# Nanobody edits against a HutD/Ves family protein

The target was a HutD/Ves family protein from *Burkholderia contaminans*.

Target sequence: MSPTLIRSTTLVASPWKNGGGITREVASRENAWRVSIADIDRDGPFSRFDGIDRLLMVFDGTGMTLGDAGVLGKFDVARFPGEAPVTAHLADGPVRVFNLMTYRGAARASVDIVRAPGCWAVAADTALLLCAQGSVKVQAGPTFIALTPLDTLRIDKANPVEIAIEGDGVLVCTSLDTEADS

Starting nanobody (the binder), numbered sequentially along the chain: QVQLQESGGGLVQAGDSLRLSCAASGRTFSTYFMGWFRQAPGKEREFVAGISLSGSLTHYADFVKGRFTISRDNVKNTVYLQMNSLKPEDTAVYYCAASSNVRSWTGLESYDYWGQGTQVTVSS

This is the structural model for those sequences.
């Protein structure tokens, strides 16, 4: 396995053209998947992406609605095709979201929320452990890493790995596999 | 599906040791995180110890660290709780639990399968 620490301070903020938010890409694999964090501070439509499936999770703020769905509160998940015309309506003030995009047919993903103290076992091409809340200490093999919000531990070639998660924080744990070679 | 059956409980004196066993049947035991919980009369069920799929990672409730040891044998499909230096406060029904997807060691909702429990009574 190959661990890489992605500190929140290294994430590049990309303001939206309409001024309603900021996106920070956490990690991606060309033609397969993209994981990002967005801060949304006003209502508005999401961009459309042909051939993309999206998973969106609110992890800070009071929540929002997407289209005709009910309010998405903290750690609620919405899944929708990238082609769908989706508009966000904030419940009360800004929200922070986790955004996972997969190219349809090119990648598969699963997402789990792990609350410290916990343990996560993963076998995947790429695993991402994003600290959403609080602070954690992560042990993955010989690697010991402290994470605070918006830090991510990336693990490539998890074949498999058991990960100890200590502290009082919450992680969004994503497993990602590409299907192009199978 | 996995089915769990605890054994090894009984009546002991304070300071004694006791080893609980939890036998698993059904699907592959090595694919489950395992935990021990306990419930005293009138109290909520509480986490005691947990162990990862391979047995390489363990976690203990603060009140039992240093006295109890969790272990597993994936050949015999059994998880154990070695309890040393028992106190009257350890009196409870002890439950074995299993999860294919642990999201928290201490949360009851993280565990999908439960044994029927075995009584441990520690007299002063």
């Amino acid at each position: 396995m190959s661990p890489t620490l992605i500190r929140s301070t290294t994430l590049v903020a990309s303001p939206w053209k309409n001024g309603g938010g900021i996106t920070r890409e956490v990690a991606s694999r060309e033609n397969a998947w993209r994981v990002s964090i967005a801060d949304i501070d006003r209502d508005g439509p999401f961009s459309r992406f042909d051939g993309i499936d999206r998973l969106l999770m609110v992890f800070d703020g009071t929540g929002m609605t997407l289209g005709d769905a009910g309010v998405l509160g903290k750690f609620d998940v919405a899944r929708f095709p990238g082609e769908a015309p989706v508009t966000a309506h904030l419940a009360d003030g800004p929200v922070r979201v986790f955004n996972l995009m997969t190219y349809r047919g090119a990648a598969r993903a699963s997402v789990d929320i792990v609350r410290a103290p916990g343990c996560w076992a993963v076998a995947a091409d790429t695993a991402l452990l994003l600290c959403a809340q609080g602070s954690v200490k992560v042990q993955a093999g010989p690697t010991f890493i402290a994470l605070t919000p918006l830090d991510t531990l990336r693990i490539d070639k998890a074949n498999p790995v058991e990960i100890a998660i200590e502290g009082d924080g919450v992680l969004v744990c994503t497993s990602l596999d590409t299907e192009a070679d199978s | 599906q996995v089915q769990l059956q605890e054994s090894g409980g009984g009546l002991v004196q304070a300071g004694d040791s006791l080893r609980l066993s939890c036998a698993a049947s059904g699907r592959t035991f090595s694919t489950y995180f395992m935990g021990w919980f306990r419930q005293a009369p009138g109290k909520e069920r509480e986490f005691v110890a947990g162990i990862s799929l391979s047995g390489s990672l363990t976690h203990y409730a603060d009140f039992v660290k240093g006295r109890f040891t969790i272990s597993r044998d994936n050949v015999k499909n059994t998880v154990y709780l070695q309890m040393n230096s028992l106190k009257p406060e350890d009196t409870a029904v002890y439950y074995c639990a299993a999860s294919s997807n642990v999201r928290s060691w201490t949360g009851l909702e993280s565990y999908d399968y439960w044994g029927q429990g075995t009584q441990v009574t520690v007299s002063s």

All structures and binding outcomes described here were predicted by a computer model, not measured.

## CDR2 and the target's Glu162

Mutant 1 combined S54N and S56L in CDR2 and was predicted to impair binding severely against the starting design, which remained the reference. Both serines had hydrogen-bonded to the target's Glu162, Ser54 through its backbone as well. Leucine has no hydroxyl to offer a carboxylate, and asparagine has a different reach. No reliable complex emerged to show which mattered.

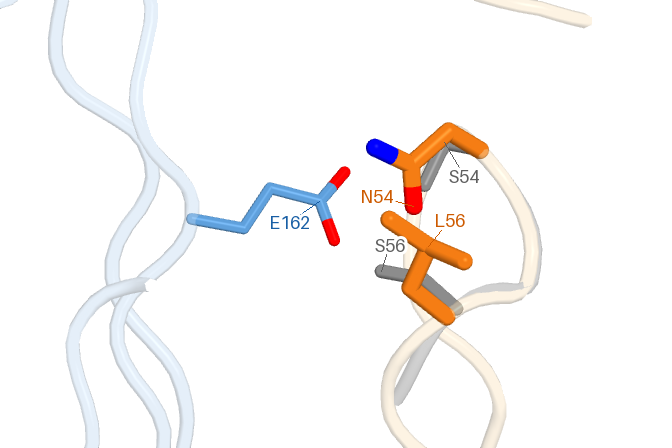
S54N and S56L beside the target's Glu162, with old side chains in gray, new ones in orange and target residues in blue. Each close-up shows one of several predicted models, with close polar atoms joined by dashes; the discussion ignores those that don't recur across predictions.

With S52N and L57D, mutant 2 brought a large predicted loss. Ser52 had also hydrogen-bonded to the target's Glu162, while Leu57 lay against Glu162, Ile163 and Ala164. The model could not place this mutant with confidence. An aspartate near the glutamate may have been repelled, although the larger amide at 52 could equally have been responsible.

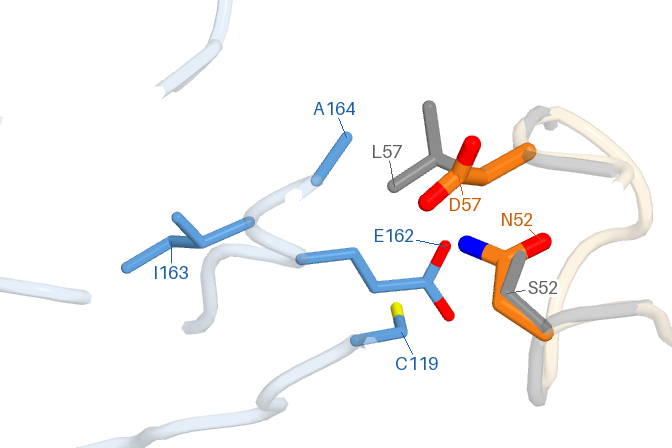
L57D and S52N, laid onto the reference pose, with target Cys119, Glu162, Ile163 and Ala164.

## The three CDRs along the target's strands

Mutant 3 carried F33L in CDR1 and S104V in CDR3, and computed binding fell sharply. Phe33 had rested on the target's Cys119 and Ala121, whereas Ser104 only grazed Arg115, Pro117 and Gly118. Leucine may have covered less surface than the flat ring, but the pose was too uncertain to tell.

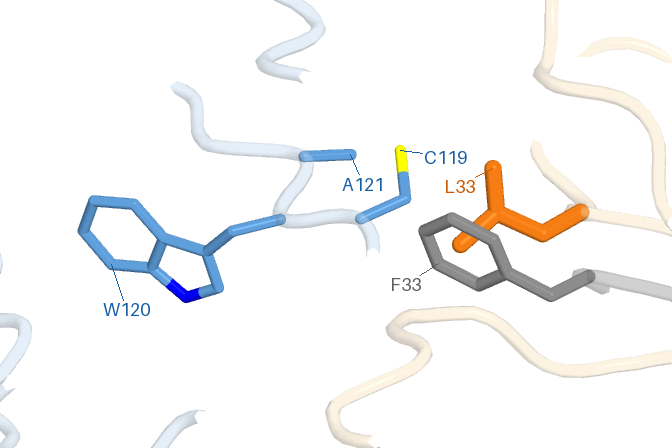
F33L with target Cys119, Trp120 and Ala121.

The edits of mutant 4, S56R in CDR2 and V102A in CDR3, were predicted to improve binding, and both entered the reference. Arg56 gave up the serine's hydrogen bond and only brushed the target's Glu162, so that bond appeared dispensable. Ala102 lightly touched the target's Cys119, as valine had, and now also Trp120. These faint contacts did not explain the gain.

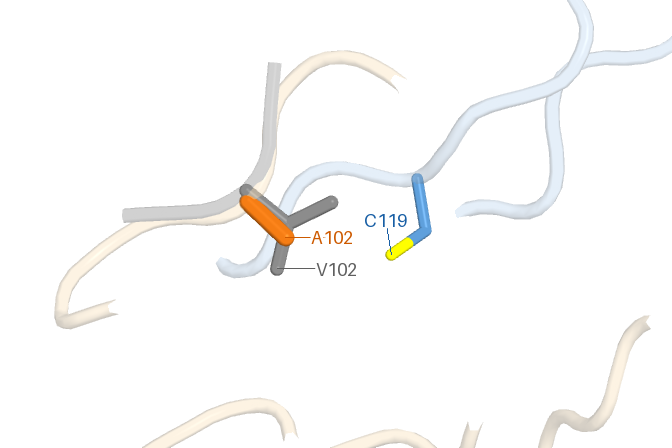
V102A next to the target's Cys119.

Mutant 5, with L53P and L57F in CDR2, was more likely to bind, by the model, and became the reference. Pro53, lacking an amide hydrogen, lost the backbone hydrogen bond to the target's Glu162. Phe57 kept the contacts with Glu162 and Ala164 and exchanged Ile163 for Cys119 and Gln139. Elsewhere, Phe33 reached the target's Trp120, and Arg103 lost a salt bridge to the target's Asp112. Broader aromatic packing may have outweighed the lost polar contacts.

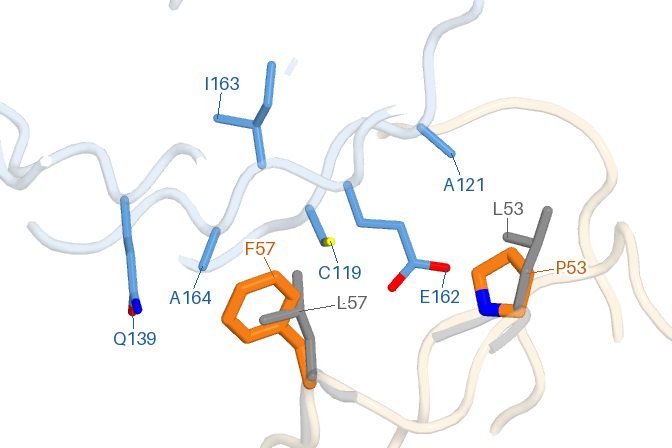
L57F and L53P with target Cys119, Ala121, Gln139, Glu162, Ile163 and Ala164.

In mutant 6, P53Y and S104Q were predicted to be harmless but no help, and neither was kept. Tyr53 restored the backbone bond to the target's Glu162 and lay against both it and Ala121, while Phe33 lost contact with the target's Trp120. Gln104 leaned on the target's Arg115, as serine now did in the reference. Both positions seemed to have room for larger residues.

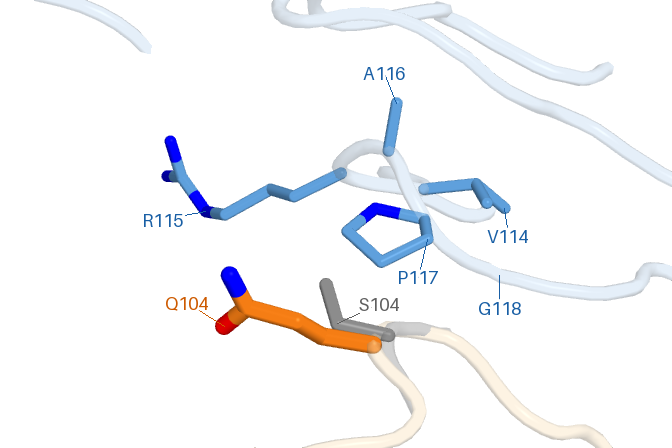
S104Q beside the target stretch from Val114 to Gly118.

Mutant 7 paired S104E with W105Y in CDR3, and the predicted loss was large. Trp105 had covered the target's Pro117, Gly118 and Cys119 and shared a backbone hydrogen bond with Pro117. Tyrosine's smaller ring may have covered this patch poorly. Glutamate might have complemented the target's Arg115, but no dependable pose was obtained, and its effect could not be separated.

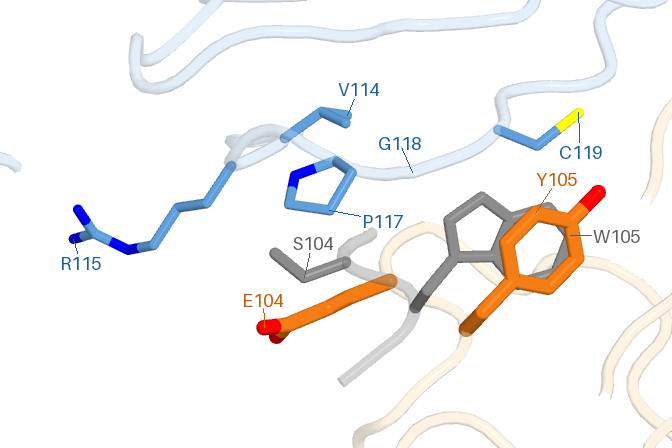
W105Y and S104E with target Val114, Arg115, Pro117, Gly118 and Cys119.

Computed binding also dropped steeply for mutant 8, which carried S52H and H59Y in CDR2. Ser52 had bonded to the target's Glu162, and His59 had rested against the target's Pro117. Both replacements were bulkier and may have crowded the interface, though the model settled on no clear arrangement.

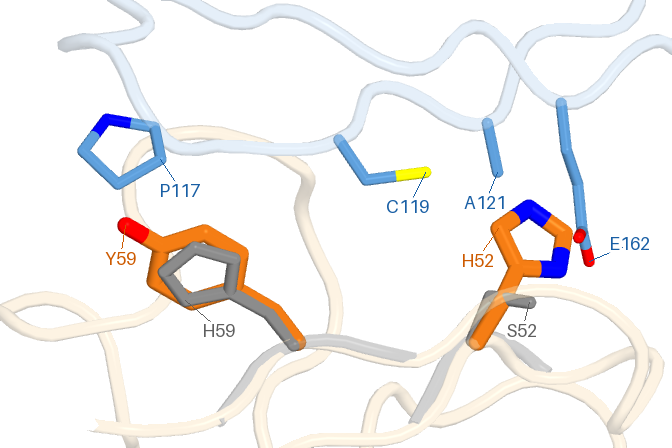
S52H and H59Y, laid onto the reference pose, with target Pro117, Cys119, Ala121 and Glu162.

Mutant 9, bearing F33M and S52N, was far less likely to bind, by the model. Where Phe33 had spanned the target's Cys119, Trp120 and Ala121, methionine merely skimmed Cys119. Asn52 still hydrogen-bonded to the target's Glu162, but Ser54 lost its backbone bond to it, and Phe57 shifted from the target's Cys119 to Ile163. Arg103 gained a salt bridge to the target's Asp112 and a backbone bond to Cys119, which did not compensate. Loss of the ring and a disturbed CDR2 were both plausible causes.

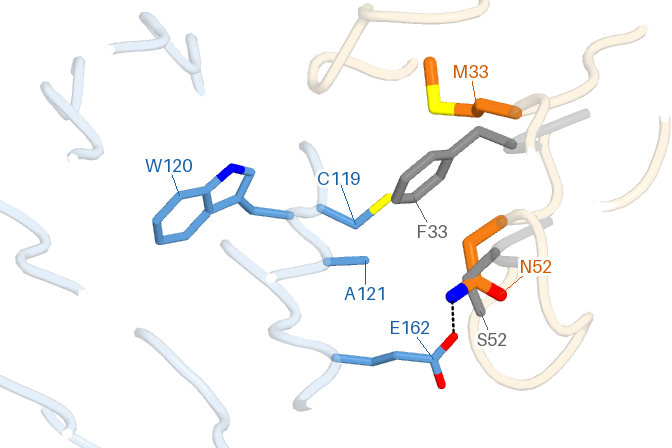
F33M and S52N with target Cys119, Trp120, Ala121 and Glu162.

## CDR3 and the target segment from Asp112 to Ala121

R103I and T106L, the CDR3 edits of mutant 10, were predicted to be helpful and were carried forward. Arg103 had made only glancing contact with the target's Ile113, Val114 and Arg115. Ile103 instead sat against Gly118 and Cys119 and formed a backbone hydrogen bond with Cys119. Leu106 met the target's Pro117, where threonine had had no stable contact.

Nearby, Asn101 gained a backbone bond to the target's Ala121 and Ala102 settled against Asp112, although Phe57 left Cys119. The pattern suggested that nonpolar side chains helped CDR3 lie along the target strand, backbone to backbone.

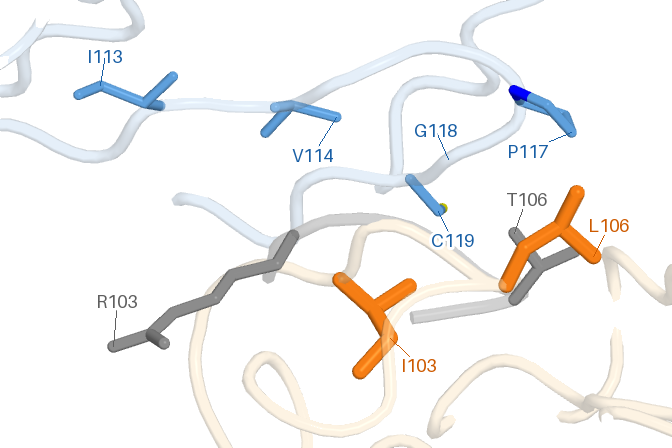
R103I and T106L with target Ile113, Val114, Pro117, Gly118 and Cys119.

For mutant 11, with I103R and S104V, computed binding went down. Arg103 bonded to the backbone of the target's Arg115 instead of Cys119. Val104 still touched Arg115 but lacked the serine's hydrogen bond to its backbone. Ala102 and Leu106 lost their contacts with the target's Asp112 and Pro117, and Asn101 exchanged its backbone pairing with Ala121 for a side-chain bond. New contacts of Asn101 with the target's Trp120 and of Phe57 with Cys119 apparently did not offset this rearrangement.

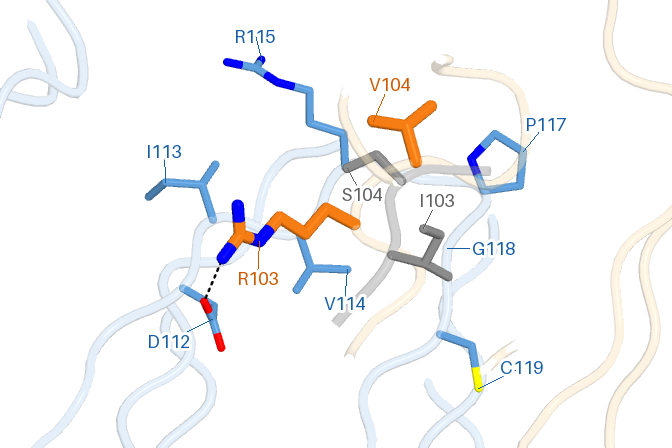
I103R and S104V with target Asp112 to Arg115 and Pro117 to Cys119.

## The polar contacts at Glu162 and Asp112

Mutant 12 joined S52N to R56Q in CDR2 and was predicted to impair binding greatly. No trustworthy pose was found. Ser52 had held its bond to the target's Glu162, while Arg56 lay at the fringe of Gln139, Gly141 and Glu162. Suspicion fell on Asn52, which had accompanied large predicted losses with different partner edits, though losing a positive charge near the glutamate may have contributed.

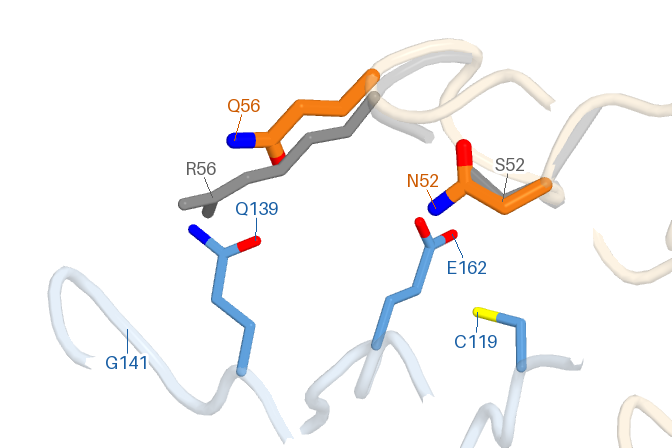
S52N and R56Q, laid onto the reference pose, with target Cys119, Gln139, Gly141 and Glu162.

Mutant 13 introduced S54T in CDR2 and N101R in CDR3, giving a predicted gain and a new reference. Thr54 retained the serine's backbone and side-chain bonds to the target's Glu162 and added close packing against it, presumably through the extra methyl group. Arg101 kept the backbone pairing with the target's Ala121 and formed a salt bridge with Asp112. Each edit added a contact while preserving the old ones, so either could have helped.

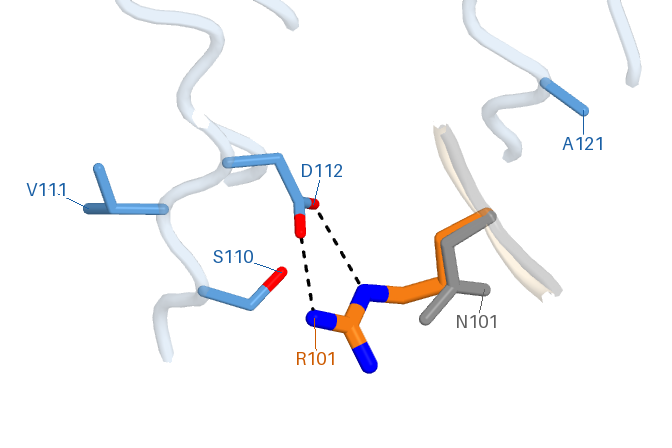
N101R with target Ser110, Val111, Asp112 and Ala121.

In mutant 14, P53E and F57G in CDR2 were predicted to be very harmful. Pro53 had been only loosely in touch with the target's Ala121 and Glu162, but Phe57 had covered Gln139, Glu162 and Ala164. Glycine removed that side chain, and glutamate put a like charge near Glu162. Either might explain why the model could not position the binder reliably.

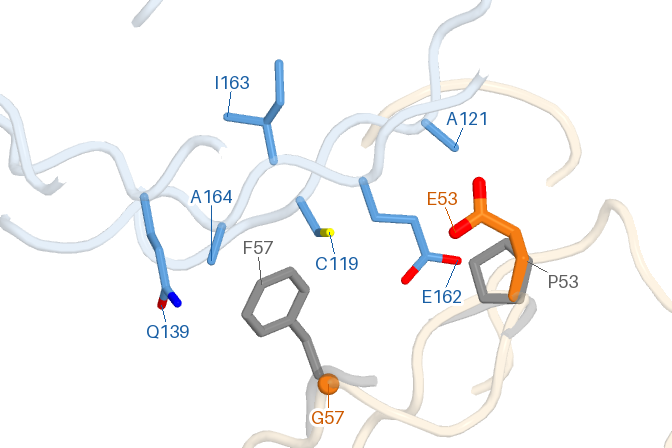
F57G and P53E, laid onto the reference pose, with target Cys119, Ala121, Gln139, Glu162, Ile163 and Ala164.

Mutant 15 restored two starting residues through R101N and I103R, and was less likely to bind, by the model. Asn101 lost the salt bridge to the target's Asp112, touched Trp120, and bonded to Ala121 through its side chain rather than its backbone. Arg103 took over the salt bridge but paired with the target's Arg115 instead of Cys119. Ala102 left Asp112, and Phe57 regained Cys119. The salt bridge alone thus seemed insufficient without the backbone pairing at the target's Cys119 and Ala121.

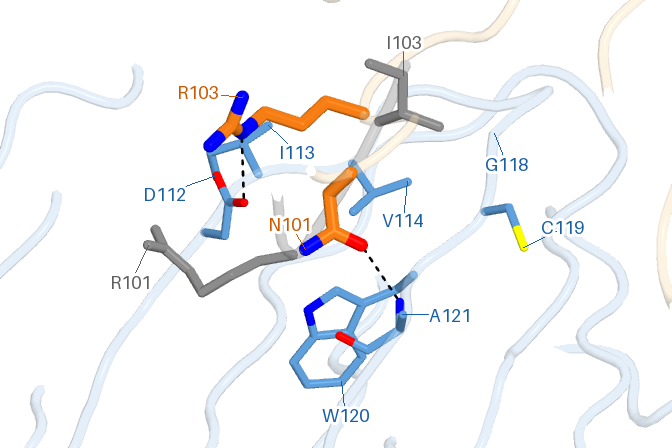
I103R and R101N with target Asp112 to Val114 and Gly118 to Ala121.

## What the predictions favored

The best design was mutant 13, which had accumulated L53P, S54T, S56R, L57F, N101R, V102A, R103I and T106L. Its modelled interface was confident, and its predicted binding was far better than that of the starting design.

Final sequence: QVQLQESGGGLVQAGDSLRLSCAASGRTFSTYFMGWFRQAPGKEREFVAGISPTGRFTHYADFVKGRFTISRDNVKNTVYLQMNSLKPEDTAVYYCAASSRAISWLGLESYDYWGQGTQVTVSS

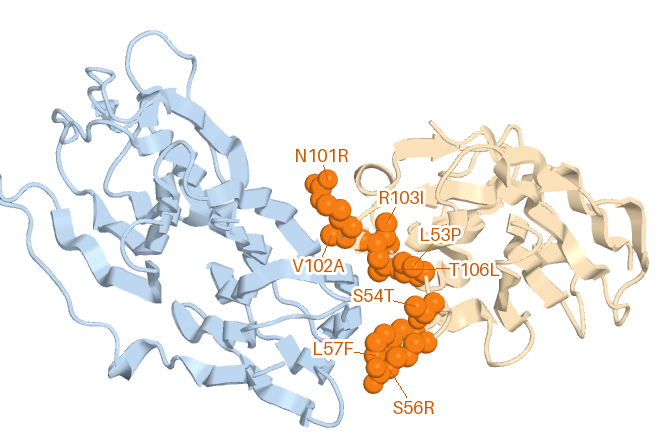
The whole final complex, with the target in pale blue, the binder in pale orange and side chains that differ from the start as orange spheres.

Since edits came in pairs, these preferences were inferences. In CDR3, the predictions favored backbone pairing of binder positions 101, 103 and 105 with the target's Ala121, Cys119 and Pro117. The preferred side chains were arginine at 101 to meet the target's Asp112, a small alanine at 102, nonpolar isoleucine at 103 and serine at 104 beside the target's Arg115. Trp105, Leu106 and His59 gathered around the target's Pro117.

Around the target's Glu162, the model favored small hydroxyl residues, Ser52 and Thr54, with positions 53 and 56 more tolerant. Aromatic rings were preferred at 33, over the target's Cys119 to Ala121, and at 57, over Gln139, Glu162 and Ala164.

Changes to avoid, by the model, were larger residues at 52, acidic residues in CDR2 near the target's Glu162, loss of Phe33, Phe57 or Trp105, and arginine in place of Ile103.